The target is a STAS/SEC14 domain-containing protein from Sphingomonas.

Target sequence: MYDVSFDHDAQLLAIRWHRIFTPDEVVAYTRDVMRQFLAAHFRPGYRLMIDMSACGPQAQETLAALAQHMGPFPKASRIAIVAISAVLRGQVRRVMTQSYMRLFDDAAAARGWVVE

Starting antibody Fv, numbered sequentially along each chain: VH: QVQLQESGPGLVKPSETLSLTCTVSGGSIRGQLWSWIRQPPGKGLEWIGYIIASGNTGYNPSLKSRVTISVDTAKNQFSLNLNSVTAADTAVYYCARGQYEGRRGNTITKVEDVWGQGTPVTVSS VL: DIVMTQSPLSLPVTPGEPASMSCRSSQSLDYPYGISVLDWYLQKPGQSPQLLIYLASNRASGVSDRFSGSGSGTNFTLKISRVEAEDVGVYYCMQRSTDPYTFGPGTKVDIK

A model of the two together, with the target as the first chain:
């Protein structure tokens, strides 16, 4: 469903989504990522990269669940999101309201910027 | 598997600097969080601080004015310097890695810590 | 600094019987999603500490299922379902929710 990696040197949490989530899967996802975050001794102020390049458009109820359940997650200092589909990019842009967030269509460019 | 070994003098004179090195073998120092912890004789554990390979550190405020932790990625080592030592700094000093290891693909599947054996340091004239 | 306390400080045990010890913090260790950032360590005689339980209730790799952790907020418990001779040592709780990381004073477990 998704891949998670931690790089302490870059202070980077990198997540790759392999497919679309259901709303119930969002709840399990946020708890699992939080558990791994704390087990890895990560801290607020980290860098976050989410690679959604393998994903198509998300259901509206899934986007709402993500917005709700990710709110309490420790705050990143930069967030890079990779999305290829024009529809998905539009969906992501509507929920990316923070100045420290950027949308990319290339994973290498995203990684380069987020770890700056 | 990753192993840690502390090294340094076991006896340090008051007012001098305690210098210890932790050598990491069986794995890379990169991408991990590395800590120093001490235990005075007959007492509990006290966290000293941590370092990551980029050089970023965090220190216990009670020691911050006297402590420096550094890393040498080429030698796969990290070090502790504690200045102006007194008898209160007599302890066993441990180095340790943060708490997770082992992934299957992209999910942490094992959580364990790794500690060195500890090195006793006495501060005495 | 978050102050950690443990009780009892000394816990004589009989092999084969259960044992229980508690840890308390001066402020909540809770994070979102029902996770508490409290770890338990065992230091056997003459050895370095070793992780037993992380995030209040998760056993570390290789740790016997005789050990279990529970609790949330400021109150945490470590239980041993059936004590064995190898369980002798000092048990420390540690919080890492807030810097600096702080340890409790330890519960010393000895055979009666």
């Amino acid at each position: 469903m998704y891949d998670v990696s931690f790089d302490h040197d870059a202070q980077l949490l990198a997540i790759r989504w392999h497919r679309i989530f259901t709303p119930d899967e969002v709840v399990a996802y946020t708890r699992d990522v939080m558990r791994q975050f704390l087990a890895a001794h990560f801290r607020p102020g980290y860098r976050l990269m989410i690679d959604m390049s393998a994903c198509g458009p998300q259901a509206q109820e899934t986007l709402a669940a993500l917005a709700q359940h990710m709110g309490p997650f420790p705050k990143a200092s930069r967030i890079a999101i990779v999305a290829i589909s024009a529809v998905l990019r539009g969906q992501v842009r509507r929920v990316m309201t923070q100045s420290y967030m950027r949308l990319f269509d290339d994973a290498a460019a995203a990684r380069g910027w987020v770890v700056e | 598997q990753v192993q840690l070994q502390e090294s340094g003098p076991g006896l340090v004179k008051p007012s001098e600097t305690l210098s210890l090195t932790c050598t990491v073998s069986g794995g890379s120092i990169r991408g991990q969080l590395w800590s120093w912890i001490r235990q005075p004789p007959g007492k509990g554990l006290e966290w000293i601080g941590y370092i990551i390979a980029s050089g970023n550190t965090g220190y216990n405020p009670s020691l911050k004015s006297r402590v420096t932790i550094s890393v040498d990625t080429a030698k796969n080592q990290f070090s502790l310097n504690l200045n102006s030592v007194t008898a209160a700094d007599t302890a066993v000093y441990y180095c340790a890695r943060g708490q997770y290891e082992g992934r299957r693909g992209n999910t942490i599947t094992k959580v364990e810590d790794v500690w060195g054996q500890g090195t006793p340091v006495t501060v005495s004239s | 600094d978050i102050v950690m306390t443990q009780s009892p400080l000394s816990l004589p045990v009989t092999p084969g019987e259960p044992a229980s010890m508690s840890c308390r913090s001066s402020q909540s260790l809770d994070y979102p999603y029902g996770i508490s950032v409290l770890d338990w360590y065992l230091q056997k005689p003459g050895q370095s500490p070793q992780l037993l339980i992380y995030l209040a209730s998760n056993r570390a790799s290789g740790v016997s299922d005789r050990f279990s952790g529970s609790g949330s907020g400021t109150n945490f418990t470590l239980k041993i379902s059936r004590v064995e001779a190898e369980d002798v040592g000092v048990y420390y709780c540690m919080q890492r929710s807030t810097d600096p990381y702080t340890f409790g004073p330890g519960t010393k477990v000895d055979i009666k």

Every structure and every effect on binding described here is a computational prediction, not a measurement.

## Mutant 1

Heavy Tyr50Trp leaves predicted affinity essentially unchanged from the starting design, which remains the reference (the best design so far). Both rings only graze target Arg43, so the larger side chain finds no new surface to cover from this CDR-H2 position.

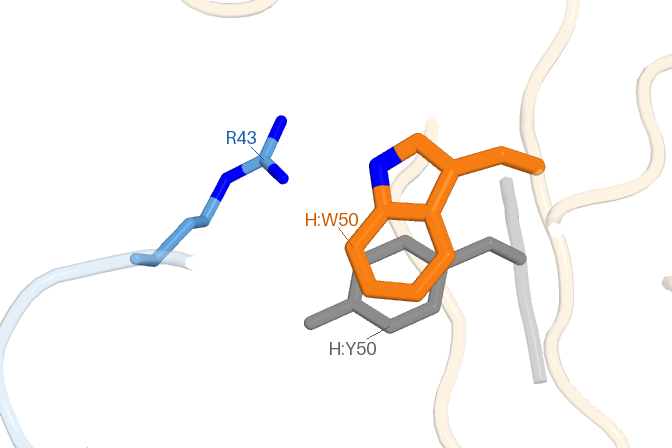
Heavy Tyr50Trp beside target Arg43, with the old side chain in gray, the new one in orange and the target in blue. The close-ups each come from a single predicted structure, whose polar contacts are dashed; the text counts only contacts that most of the models share.

## Mutant 2

With heavy Asn106Ile + light Tyr33Trp, predicted affinity decreases sharply, and the edits are dropped. The mutant cannot be placed reliably on the target. Heavy Asn106, in CDR-H3, only brushes target Tyr2, Asp3 and Gln36 in the reference. Light Tyr33, in CDR-L1, is deeply engaged: it lies against target Thr30, Arg31, Met34, His69, Pro72 and Phe73, and hydrogen-bonds to the backbone of His69 and Phe73. Tryptophan is bulkier and lacks the hydroxyl, making it the likelier cause, although neither edit is tested alone.

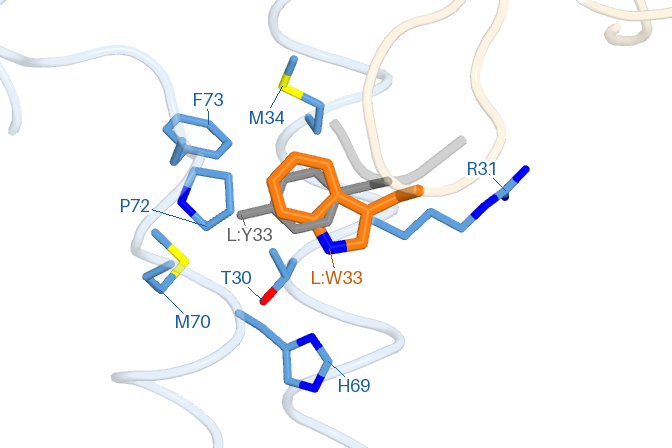
Light Tyr33Trp among target Thr30, Arg31, Met34, His69, Pro72 and Phe73.

## Mutant 3

Heavy Arg30Glu + light Tyr54Arg underperforms badly in silico and is set aside. No dependable complex is obtained. Heavy Arg30, in CDR-H1, sits at the edge of target Asp9, and the framework residue light Tyr54 rests on target Ala39. The edits could put a negative charge near Asp9 and a positive one near target Arg35, so either might introduce repulsion.

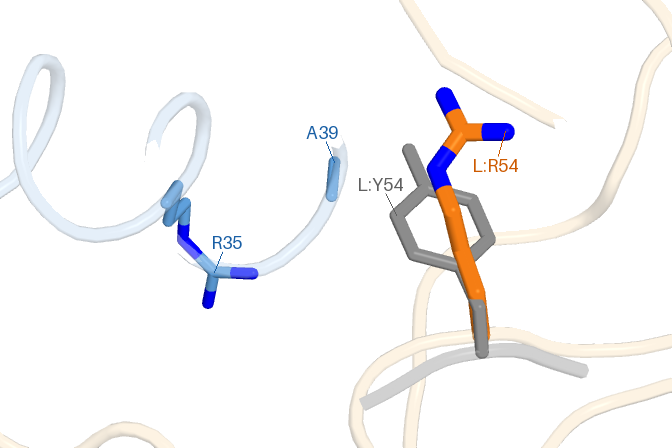
Light Tyr54Arg with target Arg35 and Ala39.

## Mutant 4

Heavy Asn56Leu + heavy Ile108Val + light Tyr54Gly is level with the reference by the score and is not kept. Heavy position 56 stays on the fringe of target Gln11. Shortening heavy Ile108 exchanges packing on target Gln36 for a faint contact with target Arg35, and the backbone hydrogen bond from heavy Ala53 to target Asp9 disappears. Light Gly54 gives up the contact with target Ala39. That ring therefore seems dispensable, suggesting that its removal alone does not account for mutant 3.

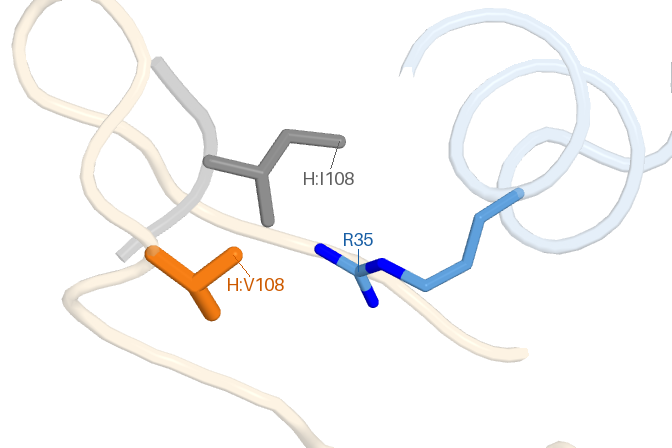
Heavy Ile108Val near target Arg35, with the old binder superposed on the new pose.

## Mutant 5

Light Tyr33Ser + light Val37Gln is far inferior by the score, and the reference stands. The binding mode becomes uncertain. Serine is too short to reproduce the tyrosine's many contacts, while glutamine puts a polar group where valine meets target Leu38. Both edits plausibly weaken hydrophobic packing by CDR-L1, in unknown proportions.

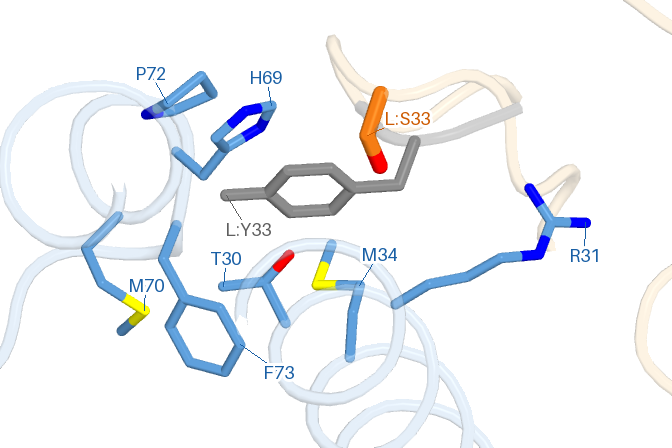
Light Tyr33Ser, superposed on the reference pose, with target Thr30, Arg31, Met34, His69, Pro72 and Phe73.

## Mutant 6

Predicted affinity increases with heavy Ile52Thr, and this mutant becomes the reference. Threonine retains the packing of isoleucine against target His8. The new contacts come from nearby heavy Ser54, which now lies against target Asp9 and forms two kinds of hydrogen bond with it, one through each residue's backbone. A smaller branched side chain may let CDR-H2 settle closer to this polar patch.

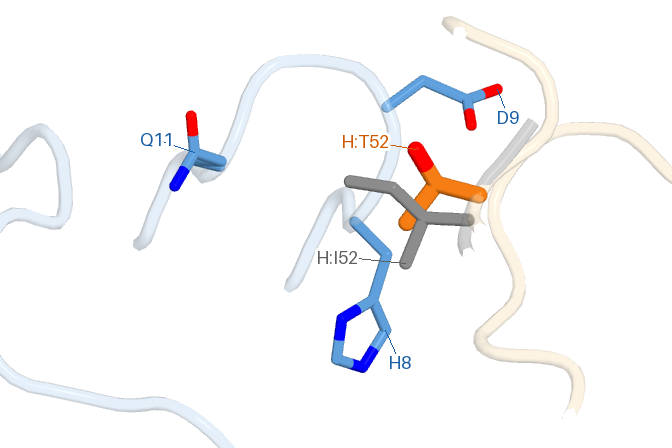
Heavy Ile52Thr with target His8, Asp9 and Gln11.

## Mutant 7

Heavy Gln99Leu + heavy Gly102Ser + heavy Ile108Leu outperforms the reference in silico, and all three CDR-H3 edits are carried forward. Heavy Gln99 and Ile108 have no persistent target contact in the preceding design. Heavy Leu99 now brushes target Ala39, Ala40 and His41, and heavy Leu108 lies against target Gln36. Heavy position 102 remains marginal to target Val4 and Gln36.

Better nonpolar coverage of this helix may explain the gain, but no single edit can be credited. The gain comes even though heavy Arg103 approaches the like charge of target Arg35 and light Tyr33 stops packing against target His69.

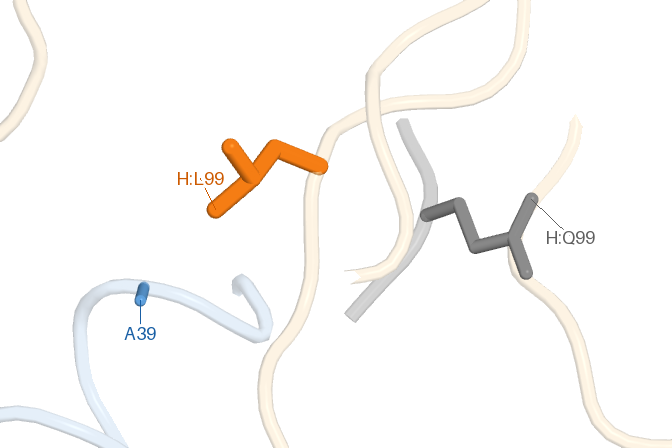
Heavy Gln99Leu next to target Ala39.

## Mutant 8

Light Tyr33Asn decreases predicted affinity and is discarded. In the current reference, the tyrosine covers target Thr30, Arg31 and Met34 and hydrogen-bonds to the backbone of target His69. Asparagine keeps only the Met34 contact. This isolated edit, consistent with the tryptophan and serine mutants, suggests that the site favors tyrosine's particular combination of ring size and terminal hydroxyl.

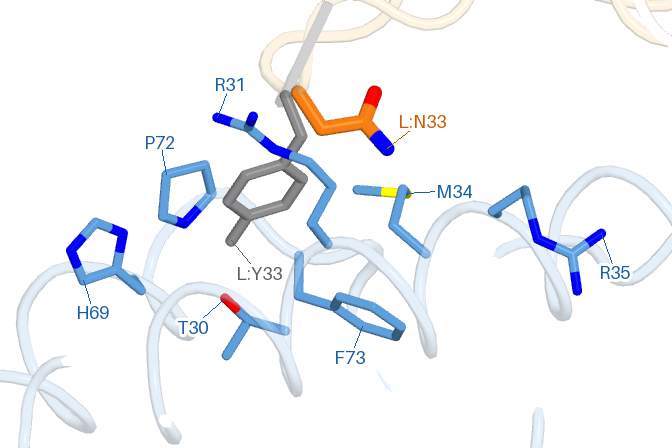
Light Tyr33Asn with target Thr30, Arg31, Met34, His69, Pro72 and Phe73.

## Mutant 9

Heavy Arg103Leu + light Leu55Ile produces a large decrease in predicted affinity, so neither edit is retained. Heavy Arg103 packs against target Tyr2 and Val4 and forms a salt bridge with target Asp32. Leucine keeps the Tyr2 contact and a backbone hydrogen bond with Val4, but loses the Val4 packing and the salt bridge. Light Ile55, in CDR-L2, meets target Arg35, Leu38 and Ala39 just as leucine does. The contacts thus point to heavy position 103, where pairing with Asp32 appears to outweigh any repulsion from Arg35.

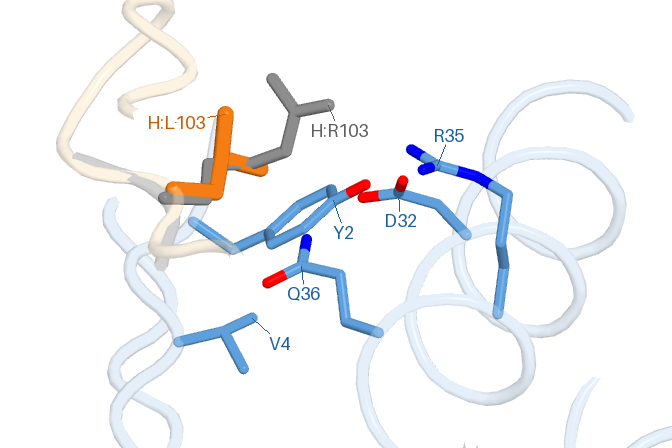
Heavy Arg103Leu with target Tyr2, Val4, Asp32, Arg35 and Gln36.

## Mutant 10

By the score, heavy Leu33Thr + light Pro32Glu + light Arg96Asn is markedly inferior, and the reference is unchanged. No trustworthy pose emerges. All three original residues engage the target: heavy Leu33 lies against target His8 and His41, and light Pro32 against target Met34 and Pro72. Light Arg96, in CDR-L3, packs against His41 and hydrogen-bonds to the backbone of target Leu38. Shortened side chains or a charge on a nonpolar patch could each be responsible.

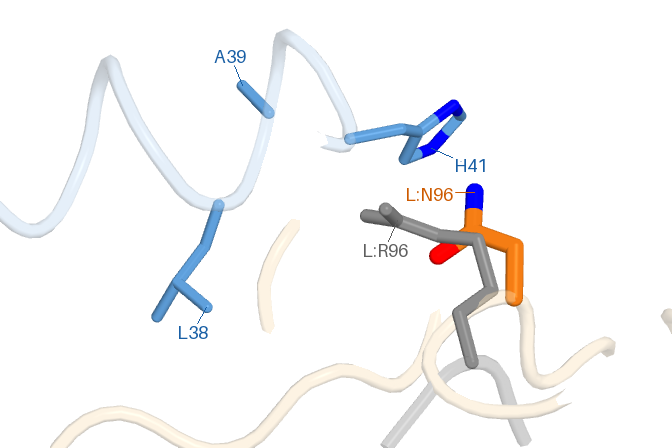
Light Arg96Asn with target Leu38, Ala39 and His41.

## Mutant 11

Heavy Ala53His + light Arg96Asn strongly underperforms in silico and is not adopted. Heavy His53 packs against target Asp9 and replaces alanine's backbone hydrogen bond with a side-chain one, while heavy Ser54 loses its bond to the Asp9 backbone. Light Asn96 gives up target Leu38 and His41, bonding instead to target Arg43 through its own backbone. Light Tyr33 regains contacts with target His69 and Phe73, evidently without compensating.

Both mutants carrying light Arg96Asn fare poorly, which suggests that arginine's reach matters, although the edit is never isolated.

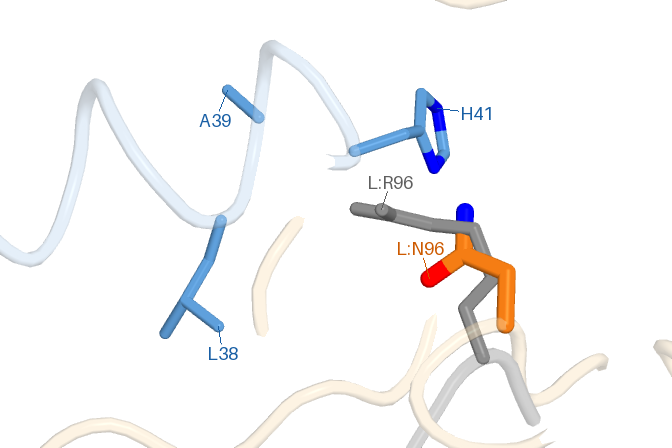
Light Arg96Asn near target Leu38, Ala39 and His41.

## Mutant 12

Heavy Gly58Arg + heavy Gly98Pro increases predicted affinity and becomes the new reference. Heavy Pro98 turns a glancing contact with target His41 into real packing and may stiffen the base of CDR-H3. Heavy Arg58, in CDR-H2, lies against target Arg43, which glycine does not reach. Their like charges are unfavorable in principle, though arginine side chains can stack.

Heavy Gly31 gains a backbone hydrogen bond to target His8, and heavy Tyr100 now packs against that histidine. Meanwhile, heavy Tyr50 and light Tyr101 lose interactions with Arg43. Closer engagement of the two histidines is a plausible explanation, but the edits cannot be separated.

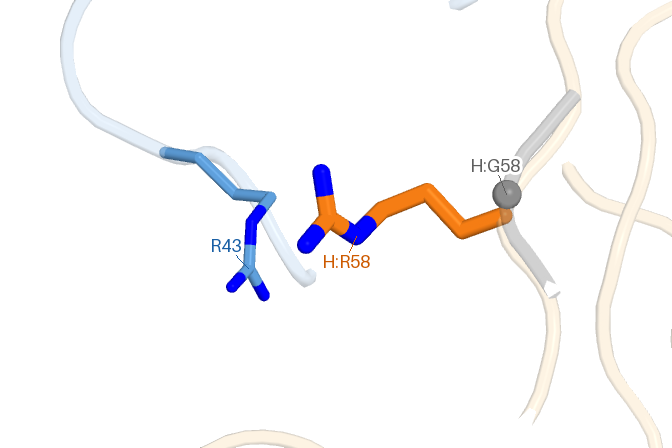
Heavy Gly58Arg beside target Arg43.

## Mutant 13

Predicted affinity holds steady with light Leu55Val, which is not taken forward. Valine keeps target Ala39 but no longer reaches target Arg35 or Leu38, while light Tyr33 gains packing and a hydrogen bond with target Phe73. The position appears tolerant of aliphatic replacements, supporting heavy Arg103Leu as the main cause of the decrease in mutant 9.

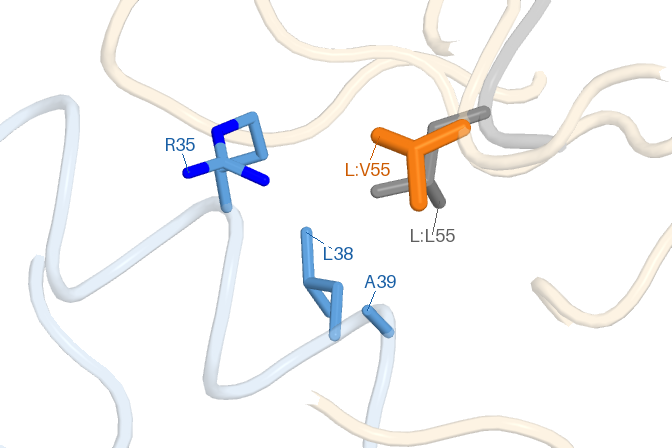
Light Leu55Val with target Arg35, Leu38 and Ala39.

## Mutant 14

Heavy Leu33Met + heavy Thr52Asn + light Tyr101Trp underperforms the reference in silico and is dropped. Heavy Met33 preserves the contacts with target His8 and His41. Heavy Asn52 adds a hydrogen bond to the His8 backbone and packing against target Asp9, but heavy Ser54 loses a bond to Asp9 and heavy Tyr100 leaves His8. Light Trp101 still packs against His41 without tyrosine's hydrogen bond, although light Arg96 now makes one. With gains and losses so mixed, the contacts do not identify a cause.

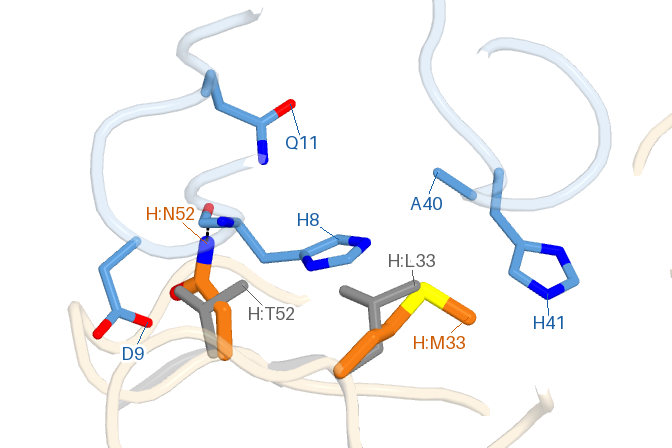
Heavy Leu33Met + heavy Thr52Asn with target His8, Asp9, Gln11, Ala40 and His41.

## Final design and target preferences

Mutant 12 is the best design overall, far superior to the start by the score and with a confidently modelled interface. It carries heavy Ile52Thr + Gly58Arg + Gly98Pro + Gln99Leu + Gly102Ser + Ile108Leu and an unchanged light chain.

Final sequence: VH: QVQLQESGPGLVKPSETLSLTCTVSGGSIRGQLWSWIRQPPGKGLEWIGYITASGNTRYNPSLKSRVTISVDTAKNQFSLNLNSVTAADTAVYYCARPLYESRRGNTLTKVEDVWGQGTPVTVSS VL: DIVMTQSPLSLPVTPGEPASMSCRSSQSLDYPYGISVLDWYLQKPGQSPQLLIYLASNRASGVSDRFSGSGSGTNFTLKISRVEAEDVGVYYCMQRSTDPYTFGPGTKVDIK

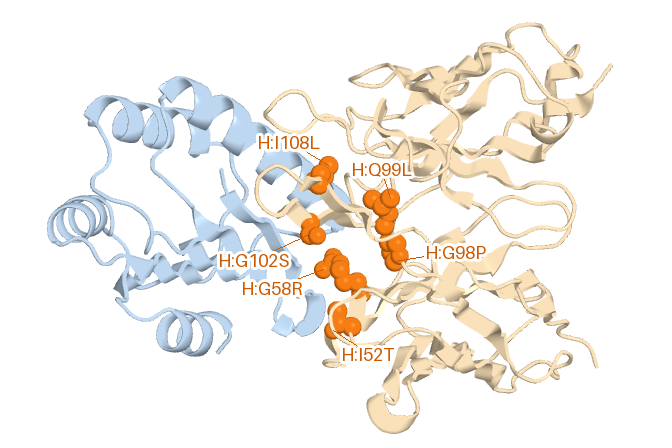
The final complex, with the target in pale blue, the binder in pale orange and side chains that differ from the start as orange spheres.

The predictions favor tyrosine at light 33, spanning the target from Thr30 and Met34 to His69 and Pro72, with light Tyr31, Pro32, Ile35 and Val37 covering the adjacent nonpolar surface. They also favor two arginines: heavy Arg103, paired with target Asp32, and light Arg96, reaching the backbone of target Leu38. Heavy Glu101 and light Asp99 supply salt bridges to target Arg35 and Arg43, though neither is tested by an edit.

At target His8 and Asp9, the preferred arrangement is threonine at heavy 52 with a hydrogen-bonding heavy Ser54. The target stretch from Gln36 to His41 appears to suit nonpolar heavy Pro98, Leu99 and Leu108, each introduced only in combination. Heavy 50 and light 55 tolerate conservative edits without predicted benefit.

The predictions argue against replacing light Tyr33 or shortening heavy Arg103 or light Arg96. More tentatively, they disfavor polar or charged residues on the patch around target Met34 and Leu38, an acid near target Asp9 and an arginine at light 54.